The binder covers a surface where strand, helix and loop meet on an ArsC family protein from the Terrabacteria group. Strand residues I3, E28, R30, L98 and S99 form its middle, with M1 at one edge. Helix residues D40, E41, A44, W45, N48 and Y49 form one flank, and the loop from D100 to S106 forms another. The surface is mixed: greasy patches at M1, I3, L98 and W45 sit among the acids E28, D40, E41, D100 and E101.

The binder is a nanobody, a single antibody domain that reaches its target mainly through three loops, CDR1, CDR2 and CDR3. Both chains are numbered sequentially from their first residue. In the starting model, CDR2 does most of the work: I52 packs on M1, I3, L98 and D100, V55 on D40 and E41, and T56 hydrogen-bonds to W45. CDR3 adds P99 against P102 and a hydrogen bond from Y107 to E101.

Structures and outcomes alike are computed, not measured: each sequence change is judged by how a structure prediction model scores the resulting interface.

Target sequence: MRILIGLKRCSTCKNVEKILKDKNLVYEYREIDKHRPTKDELSAWAKNYGVPLSKLFNTSGVIYREQHLAERRKSMSEDEQIELLAGNGMLVKRPILLSDEPGEPSILVGRDISKKIDAANAVSTAKN

Starting binder, the first parent sequence: QVQLQESGGGLVQSGGSLRLSCAASRNSSSVIGTGWYRQAPGNQRELVASIIVGVTTLYVDSVKGRFTISRDIAENTVYLQMNSLNPEDTAVYYCKGPPPGTAPGSYYWGKGTQVTVSS

Structure prediction before any mutation:
């Protein structure tokens, strides 16, 4: 099972959808603005799956810049940052690809998705 | 060997509720359910709900707001709470688990439990 979390109107998200479809990789789509990442999900991704919080923030977004989060995050705990992300799905980096498929990373964020999907598929053909 | 086992199926009237459970036939922490599928007679097996990468859930549109997937990590059990059942929900419900190795498309499956919703 693969879940792609993103925005339908986002160009990066559209590009990832095209790559997945061109490779015949089956996935389900979850709209980040309608079904935003929950506190429990964000906590699991950061704490249990080792995703750096800096990668979960949409640092190129208007909200991130206007709220001065690059500076403010320096004085915030991990739990405070997770609460901030859970309160506004538009603050969360997109797209996010989740997978339980063998030989694939459990979670990939942003531009890493296309690069890592190609690398994971190449490695899976090794005989050993 | 290790198998997933479903329980909690049965006959229920329209509008009723059922709770399905799925656990490994042995105490194996590596074999836990990650999703529920169903198959009605003459149809292909279809996804109902999944829970992956910790607690991330997905539901098909026909069950959203009526069905809830959950996991008890301590009991190595996955659940499907089914509310507001209708006759179209009648099917054999299967629990899907992780792959038994690194081979793509190979998964642990349960034997299935029958759910029948009478009008």
């Amino acid at each position: 099972m693969r879940i792609l979390i993103g925005l339908k109107r986002c160009s990066t998200c559209k590009n990832v959808e095209k790559i997945l479809k061109d490779k015949n990789l089956v996935y389900e789509y979850r709209e980040i603005d309608k079904h935003r990442p929950t506190k429990d999900e964000l906590s699991a991704w950061a704490k249990n799956y080792g995703v750096p919080l800096s990668k979960l923030f949409n640092t190129s977004g208007v909200i991130y810049r206007e709220q001065h989060l690059a500076e403010r995050r320096k004085s915030m705990s991990e739990d405070e940052q997770i609460e901030l992300l859970a309160g506004n799905g538009m603050l969360v980096k997109r797209p996010i690809l989740l997978s339980d498929e063998p030989g694939e990373p459990s979670i990939l964020v942003g531009r890493d998705i296309s690069k890592k999907i190609d690398a994971a598929n190449a490695v899976s053909t090794a005989k050993n | 060997q290790v198998q997933l086992q479903e329980s909690g199926g049965g006959l229920v009237q329209s509008g009723g509720s059922l709770r399905l459970s799925c656990a490994a036939s042995r105490n194996s922490s590596s074999v836990i359910g990650t999703g529920w599928y169903r198959q009605a007679p003459g149809n292909q097996r279809e996804l109902v709900a999944s829970i992956i990468v910790g607690v991330t859930t997905l539901y098909v549109d026909s069950v959203k707001g009526r069905f809830t997937i959950s996991r008890d990590i301590a009991e190595n059990t996955v659940y499907l709470q089914m509310n507001s059942l209708n006759p179209e929900d009648t099917a054999v419900y299967y629990c899907k688990g992780p792959p038994p190795g690194t081979a793509p498309g190979s998964y642990y499956w349960g034997k299935g439990t029958q759910v029948t919703v009478s009008s």

## Step 1: T34S + S50L + T57N

Change: T34S + S50L + T57N. Predicted effect on the binder's hold on the target: looser. The parent sequence stays. In the parent, CDR1 residue T34 lightly touches the target's D100, while CDR2 residues S50 and T57 graze M1 and I3, R30 and E41 respectively. The model settles on no reliable placement for the variant, so its new contacts cannot be read and the contacts do not say which mutation matters.

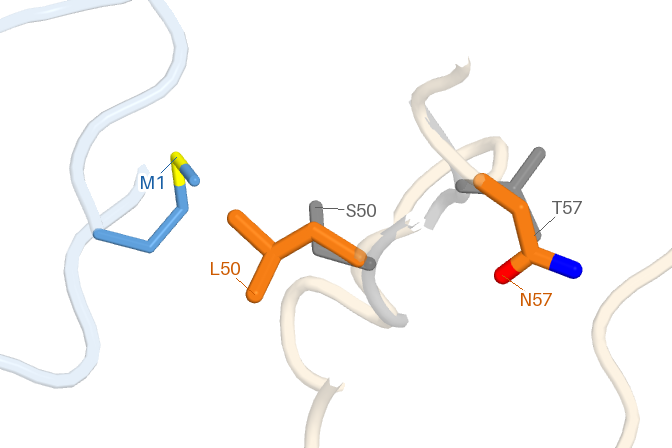
Close-up of S50L and T57N laid onto the earlier design's pose, with the old side chains gray, the new ones orange and target residue M1 blue. Here and below, any dashes link polar atoms that lie close in one sampled model; the description keeps to bonds found in a majority of the models.

## Step 2: V55T + T57S + L58G

Per the model, V55T + T57S + L58G probably lowers affinity for the target, and the parent sequence is kept. All three positions are in CDR2. Before the change, V55 packs on D40 and E41, T57 lightly touches I3, R30 and E41, and L58 packs on E28. Again no trustworthy pose emerges. L58G removes a whole side chain, so lost packing may contribute, but the mutations are not separated.

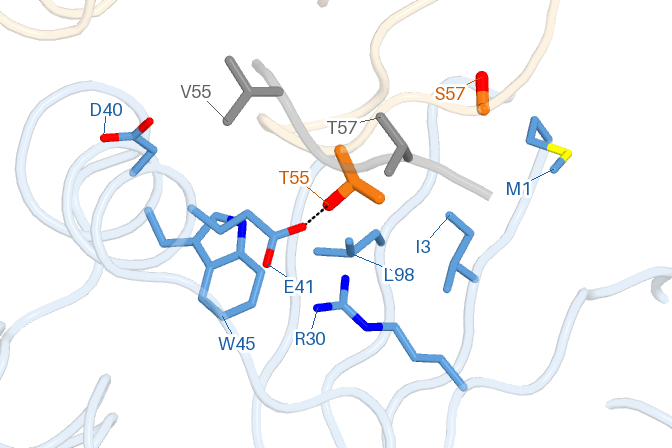
Close-up of V55T and T57S, with target residues M1, I3, R30, D40, E41, W45 and L98.

## Step 3: V53L

V53L vs. the parent sequence: predicted equivalent, so the parent is not replaced. V53, in CDR2, packs on the target's Y49, L98 and S106. The longer L53 keeps all three and adds I107, while L47 of the binder's framework gains packing on E28. Against this, G54 loses its backbone hydrogen bond to Y49, and V55 no longer packs on D40. The gains and losses plausibly cancel.

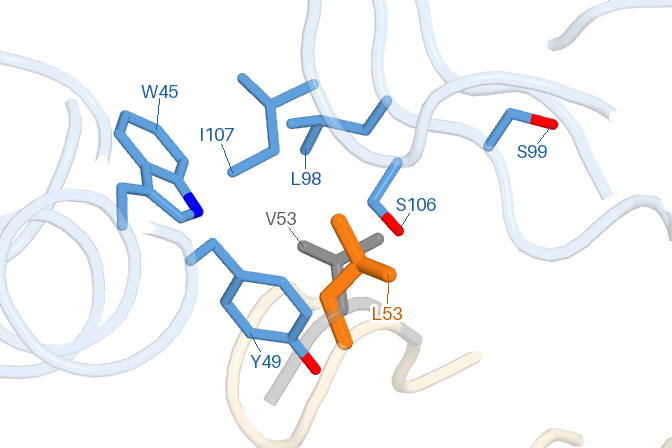
Close-up of V53L, with target residues W45, Y49, L98, S99, S106 and I107.

## Step 4: V53A + P100R + P104V

Change: V53A + P100R + P104V. Predicted effect on the binder's hold on the target: tighter. All three mutations carry forward into a new parent sequence. The smaller A53 gives up Y49 and S106 but still packs on L98, and its neighbor I52 gains packing on S99. In CDR3, position 100 has no steady target contact before or after, and V104 loses P104's light touch on P102. The contacts listed do not clearly explain the gain, and no single mutation can claim it.

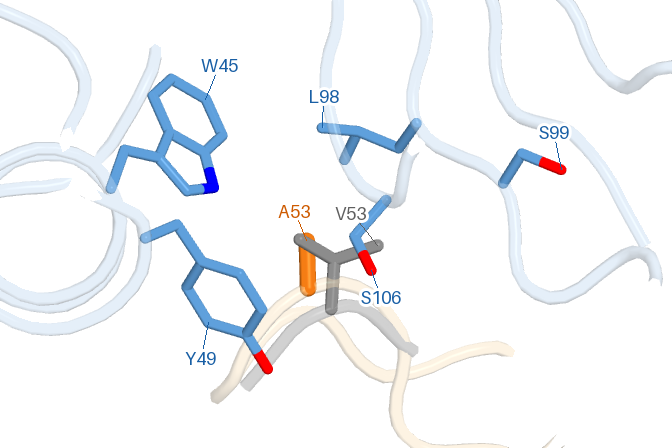
Close-up of V53A, with target residues W45, Y49, L98, S99 and S106.

## Step 5: G101S + A103E + Y107D

Per the model, G101S + A103E + Y107D probably lowers affinity for the target, and by a large margin. The parent sequence stays. These CDR3 mutations come with a shifted pose. S101 forms a backbone-to-backbone hydrogen bond with S106, and E103 forms a salt bridge with K116, where G101 and A103 had only grazed the P102 region. But D107 replaces Y107's hydrogen bond to E101 and packing on P102 with a hydrogen bond to the backbone of G103. V55 also loses D40, and T56 loses L98. Losing the tyrosine's contacts may outweigh the new polar ones, though the mutations are not isolated.

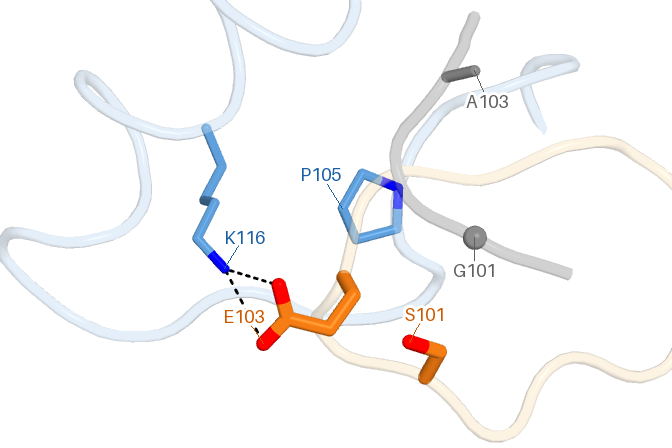
Close-up of G101S and A103E, with the old binder laid onto the new pose and target residues P105 and K116.

## Step 6: L58Y

L58Y vs. the parent sequence: predicted stronger. The mutation carries forward. L58, in CDR2, packs on M1 and E28. Y58 keeps both contacts and adds a hydrogen bond to E28. Tyrosine offers a broad aromatic ring plus a polar hydroxyl, and either or both may account for the gain beside a greasy methionine and an acid.

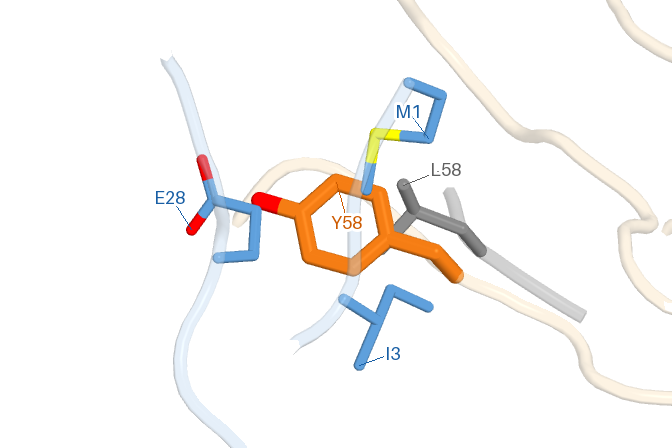
Close-up of L58Y, with target residues M1, I3 and E28.

## Step 7: S50R + G101I + Y107K

Change: S50R + G101I + Y107K. Predicted effect on the binder's hold on the target: much looser. The parent sequence stays. In CDR2, R50 packs on M1 and makes a salt bridge with D100, where S50 made only light contacts. In CDR3, I101 packs on P102. K107, however, loses Y107's contacts with E101 and P102 and packs on N128 instead, in a shifted pose. A53, V55 and T102 also lose their packing on L98, D40 and G103. The new salt bridge evidently does not compensate in the model, and the lost tyrosine contacts are a likely part of the cost.

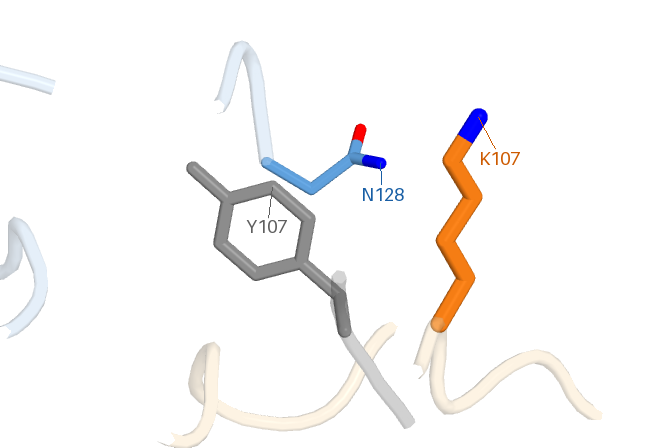
Close-up of Y107K, with the old binder laid onto the new pose and target residue N128.

## Step 8: T102F

Per the model, T102F probably lowers affinity for the target, so the parent sequence is kept. T102, in CDR3, packs on G103 of the target loop, and F102 does the same. The contacts therefore do not explain the drop. The much larger aromatic side chain may be harder to accommodate here, but that is only an inference.

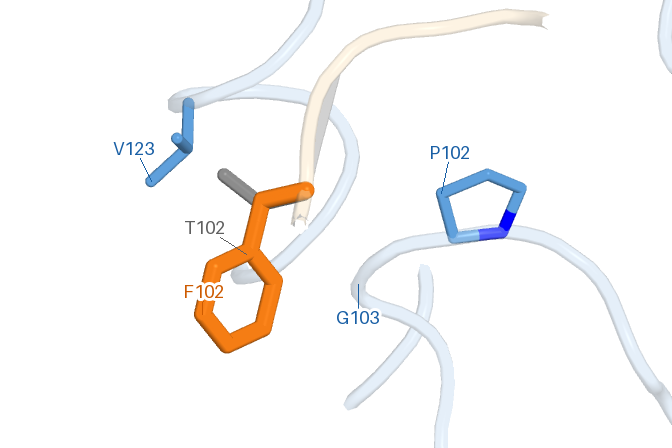
Close-up of T102F, with target residues P102, G103 and V123.

## Step 9: I32Y + G33S + G105E

I32Y + G33S + G105E vs. the parent sequence: predicted weaker. None of the three is kept. CDR1 positions 32 and 33 have no steady target contact before or after. In CDR3, E105 keeps G105's light touch on P102, while I52 loses its packing on D100. One possible reason is that glutamate brings negative charge near the acids D100 and E101, but this combination cannot prove it.

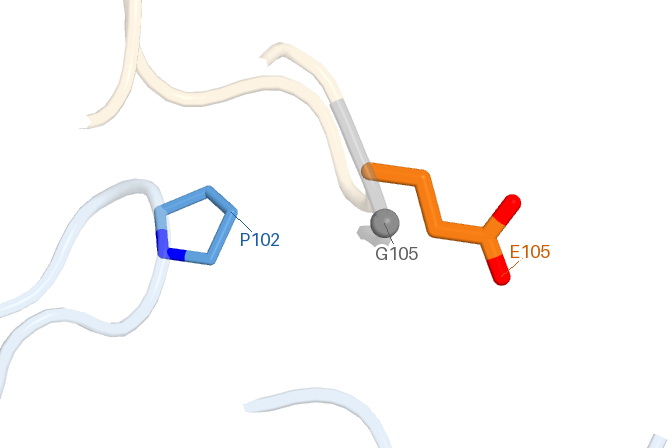
Close-up of G105E, with target residue P102.

## Step 10: Y58I + G101A + T102V

Change: Y58I + G101A + T102V. Predicted effect on the binder's hold on the target: much looser. The parent sequence stays. I58 packs on M1 and I3 but loses both the packing on E28 and the hydrogen bond to it. In CDR3, A101 and V102 make no steady target contact, so T102's packing on G103 is gone too. L47 gains packing on M1. The lost contacts outnumber the gains, though the share due to each mutation is unknown.

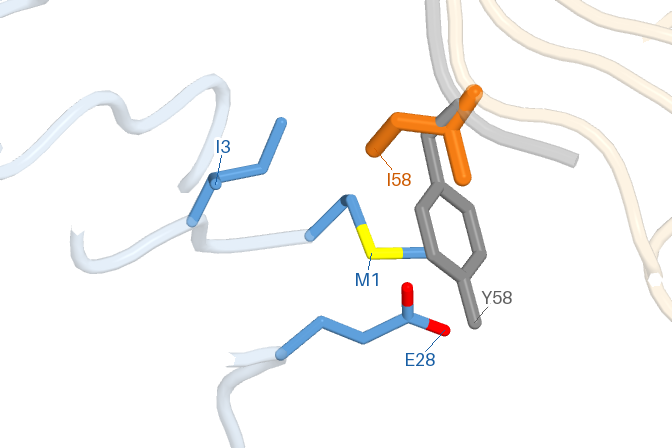
Close-up of Y58I, with target residues M1, I3 and E28.

## Step 11: Y107L

Per the model, Y107L probably lowers affinity for the target, and the parent sequence stays. Here position 107 is tested alone. Y107 hydrogen-bonds to E101 and packs on P102, whereas L107 has no steady target contact. T34 gains a hydrogen bond and packing on D100, but I52 loses M1 and T102 loses G103. Leucine cannot hydrogen-bond through its side chain, a likely part of the loss.

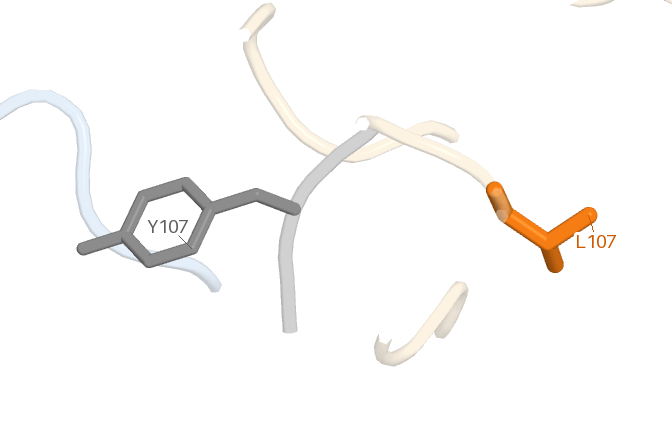
Close-up of Y107L, with the old binder laid onto the new pose and no target residue close enough to be drawn.

## Step 12: T102Y

T102Y vs. the parent sequence: predicted far weaker. The mutation is not kept. T102 packs on G103 in the parent, but the model finds no dependable pose for the Y102 variant, so its contacts are unknown. As with T102F, the bulk of an aromatic ring is a plausible problem.

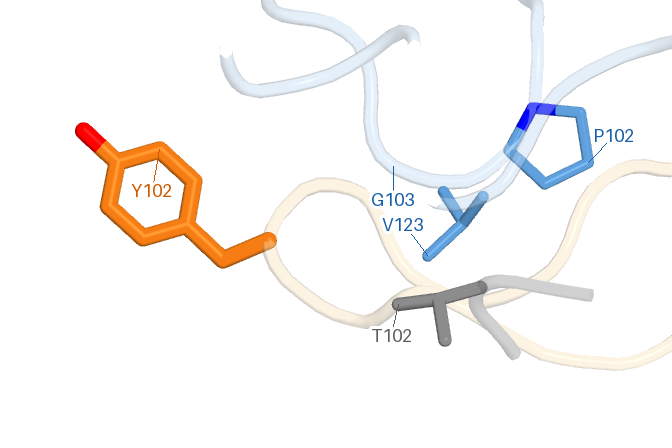
Close-up of T102Y laid onto the earlier design's pose, with target residues P102, G103 and V123.

## Step 13: I32Y + G33S + Y58F

Change: I32Y + G33S + Y58F. Predicted effect on the binder's hold on the target: tighter. All three mutations carry forward. F58 keeps the packing on M1 and E28 but loses the hydrogen bond to E28, so that bond is not indispensable in this combination. Y32 now lightly touches Y49, while S33 has no steady contact. Elsewhere, T34 gains a hydrogen bond and packing on D100, and A53 gains a backbone hydrogen bond to W45, while I52 loses M1. These gains may explain the result, but the mutations share the credit.

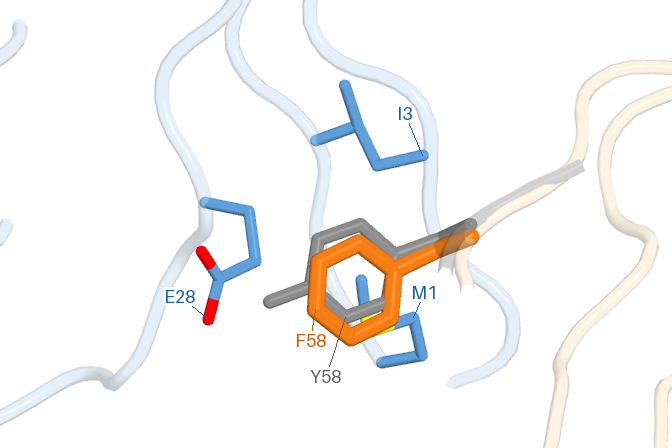
Close-up of Y58F, with target residues M1, I3 and E28.

## Step 14: G105E

Per the model, G105E probably lowers affinity for the target, so the parent sequence is kept. This tests the CDR3 mutation alone. G105 lightly touches P102, and E105 makes no steady target contact. The lost touch is small; added negative charge near D100 and E101 is a plausible further cost.

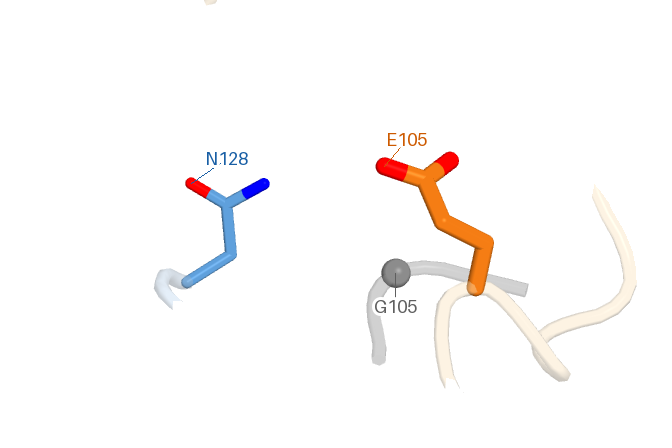
Close-up of G105E, with target residue N128.

## Step 15: S50G + I52L + A53S

S50G + I52L + A53S vs. the parent sequence: predicted far weaker. None of these CDR2 mutations is kept. G50 only grazes M1, on which S50 had packed. L52 gains M1 but loses L98, keeping I3, S99 and D100. S53 packs on Y49 but loses A53's packing on L98 and backbone hydrogen bond to W45. T34 also loses packing on D100, and V55 on D40. The weakened grip on L98 may matter, but the mutations are not separated.

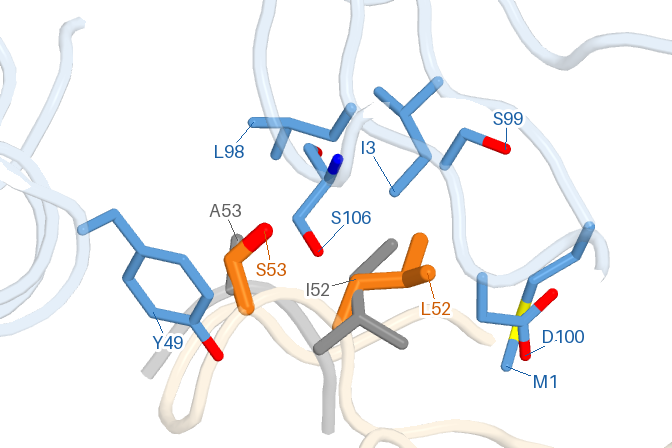
Close-up of I52L and A53S, with target residues M1, I3, Y49, L98, S99, D100 and S106.

## The best design

The overall best is the parent sequence set at step 13. It differs from the start by I32Y, G33S, V53A, L58F, P100R and P104V, and its predicted hold is far stronger.

Final binder: QVQLQESGGGLVQSGGSLRLSCAASRNSSSVYSTGWYRQAPGNQRELVASIIAGVTTFYVDSVKGRFTISRDIAENTVYLQMNSLNPEDTAVYYCKGPPRGTAVGSYYWGKGTQVTVSS

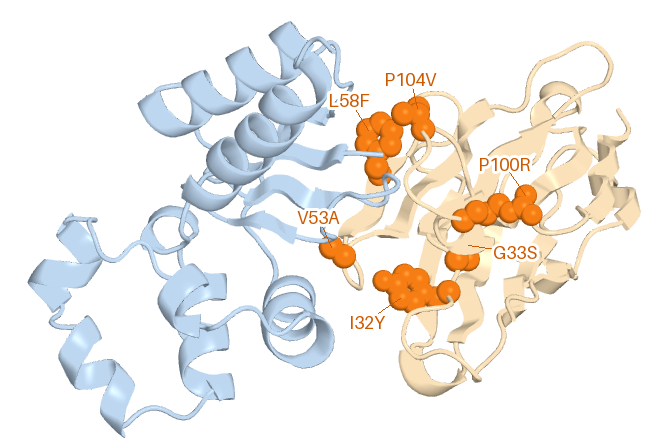
The whole final complex, with the target pale blue, the binder pale orange and the side chains that differ from the start shown as orange spheres.

## What this target wants from a binder

The predictions favor a CDR2 that lies snugly over the strands and helix. Position 52 suits isoleucine, which packs on I3, L98, S99 and D100 in the final model. Position 53 appears to suit a small, nonpolar alanine, though it was tested only in combination; leucine merely matches valine. V55 and T56 cover D40, E41 and L98, and G54 contributes a backbone hydrogen bond to Y49. Position 58 favors a broad aromatic side chain over M1 and E28: tyrosine beats leucine on its own, and phenylalanine succeeds in company.

In CDR3, position 107 wants tyrosine, which reaches E101, P102 and the backbone of D100. Leucine alone weakens the prediction, and aspartate and lysine appear only in combinations that fare far worse. Position 102 favors threonine over bulky aromatics, and position 105 favors glycine over glutamate. Near D100, the final model also has a salt bridge from K96 and a hydrogen bond from T34, which suit an acidic residue.

The main things to avoid are bulk at 102, added negative charge at 105 and the loss of Y107. A new salt bridge is no guarantee either: two variants gain one and are still predicted to be far weaker, each alongside the loss of Y107.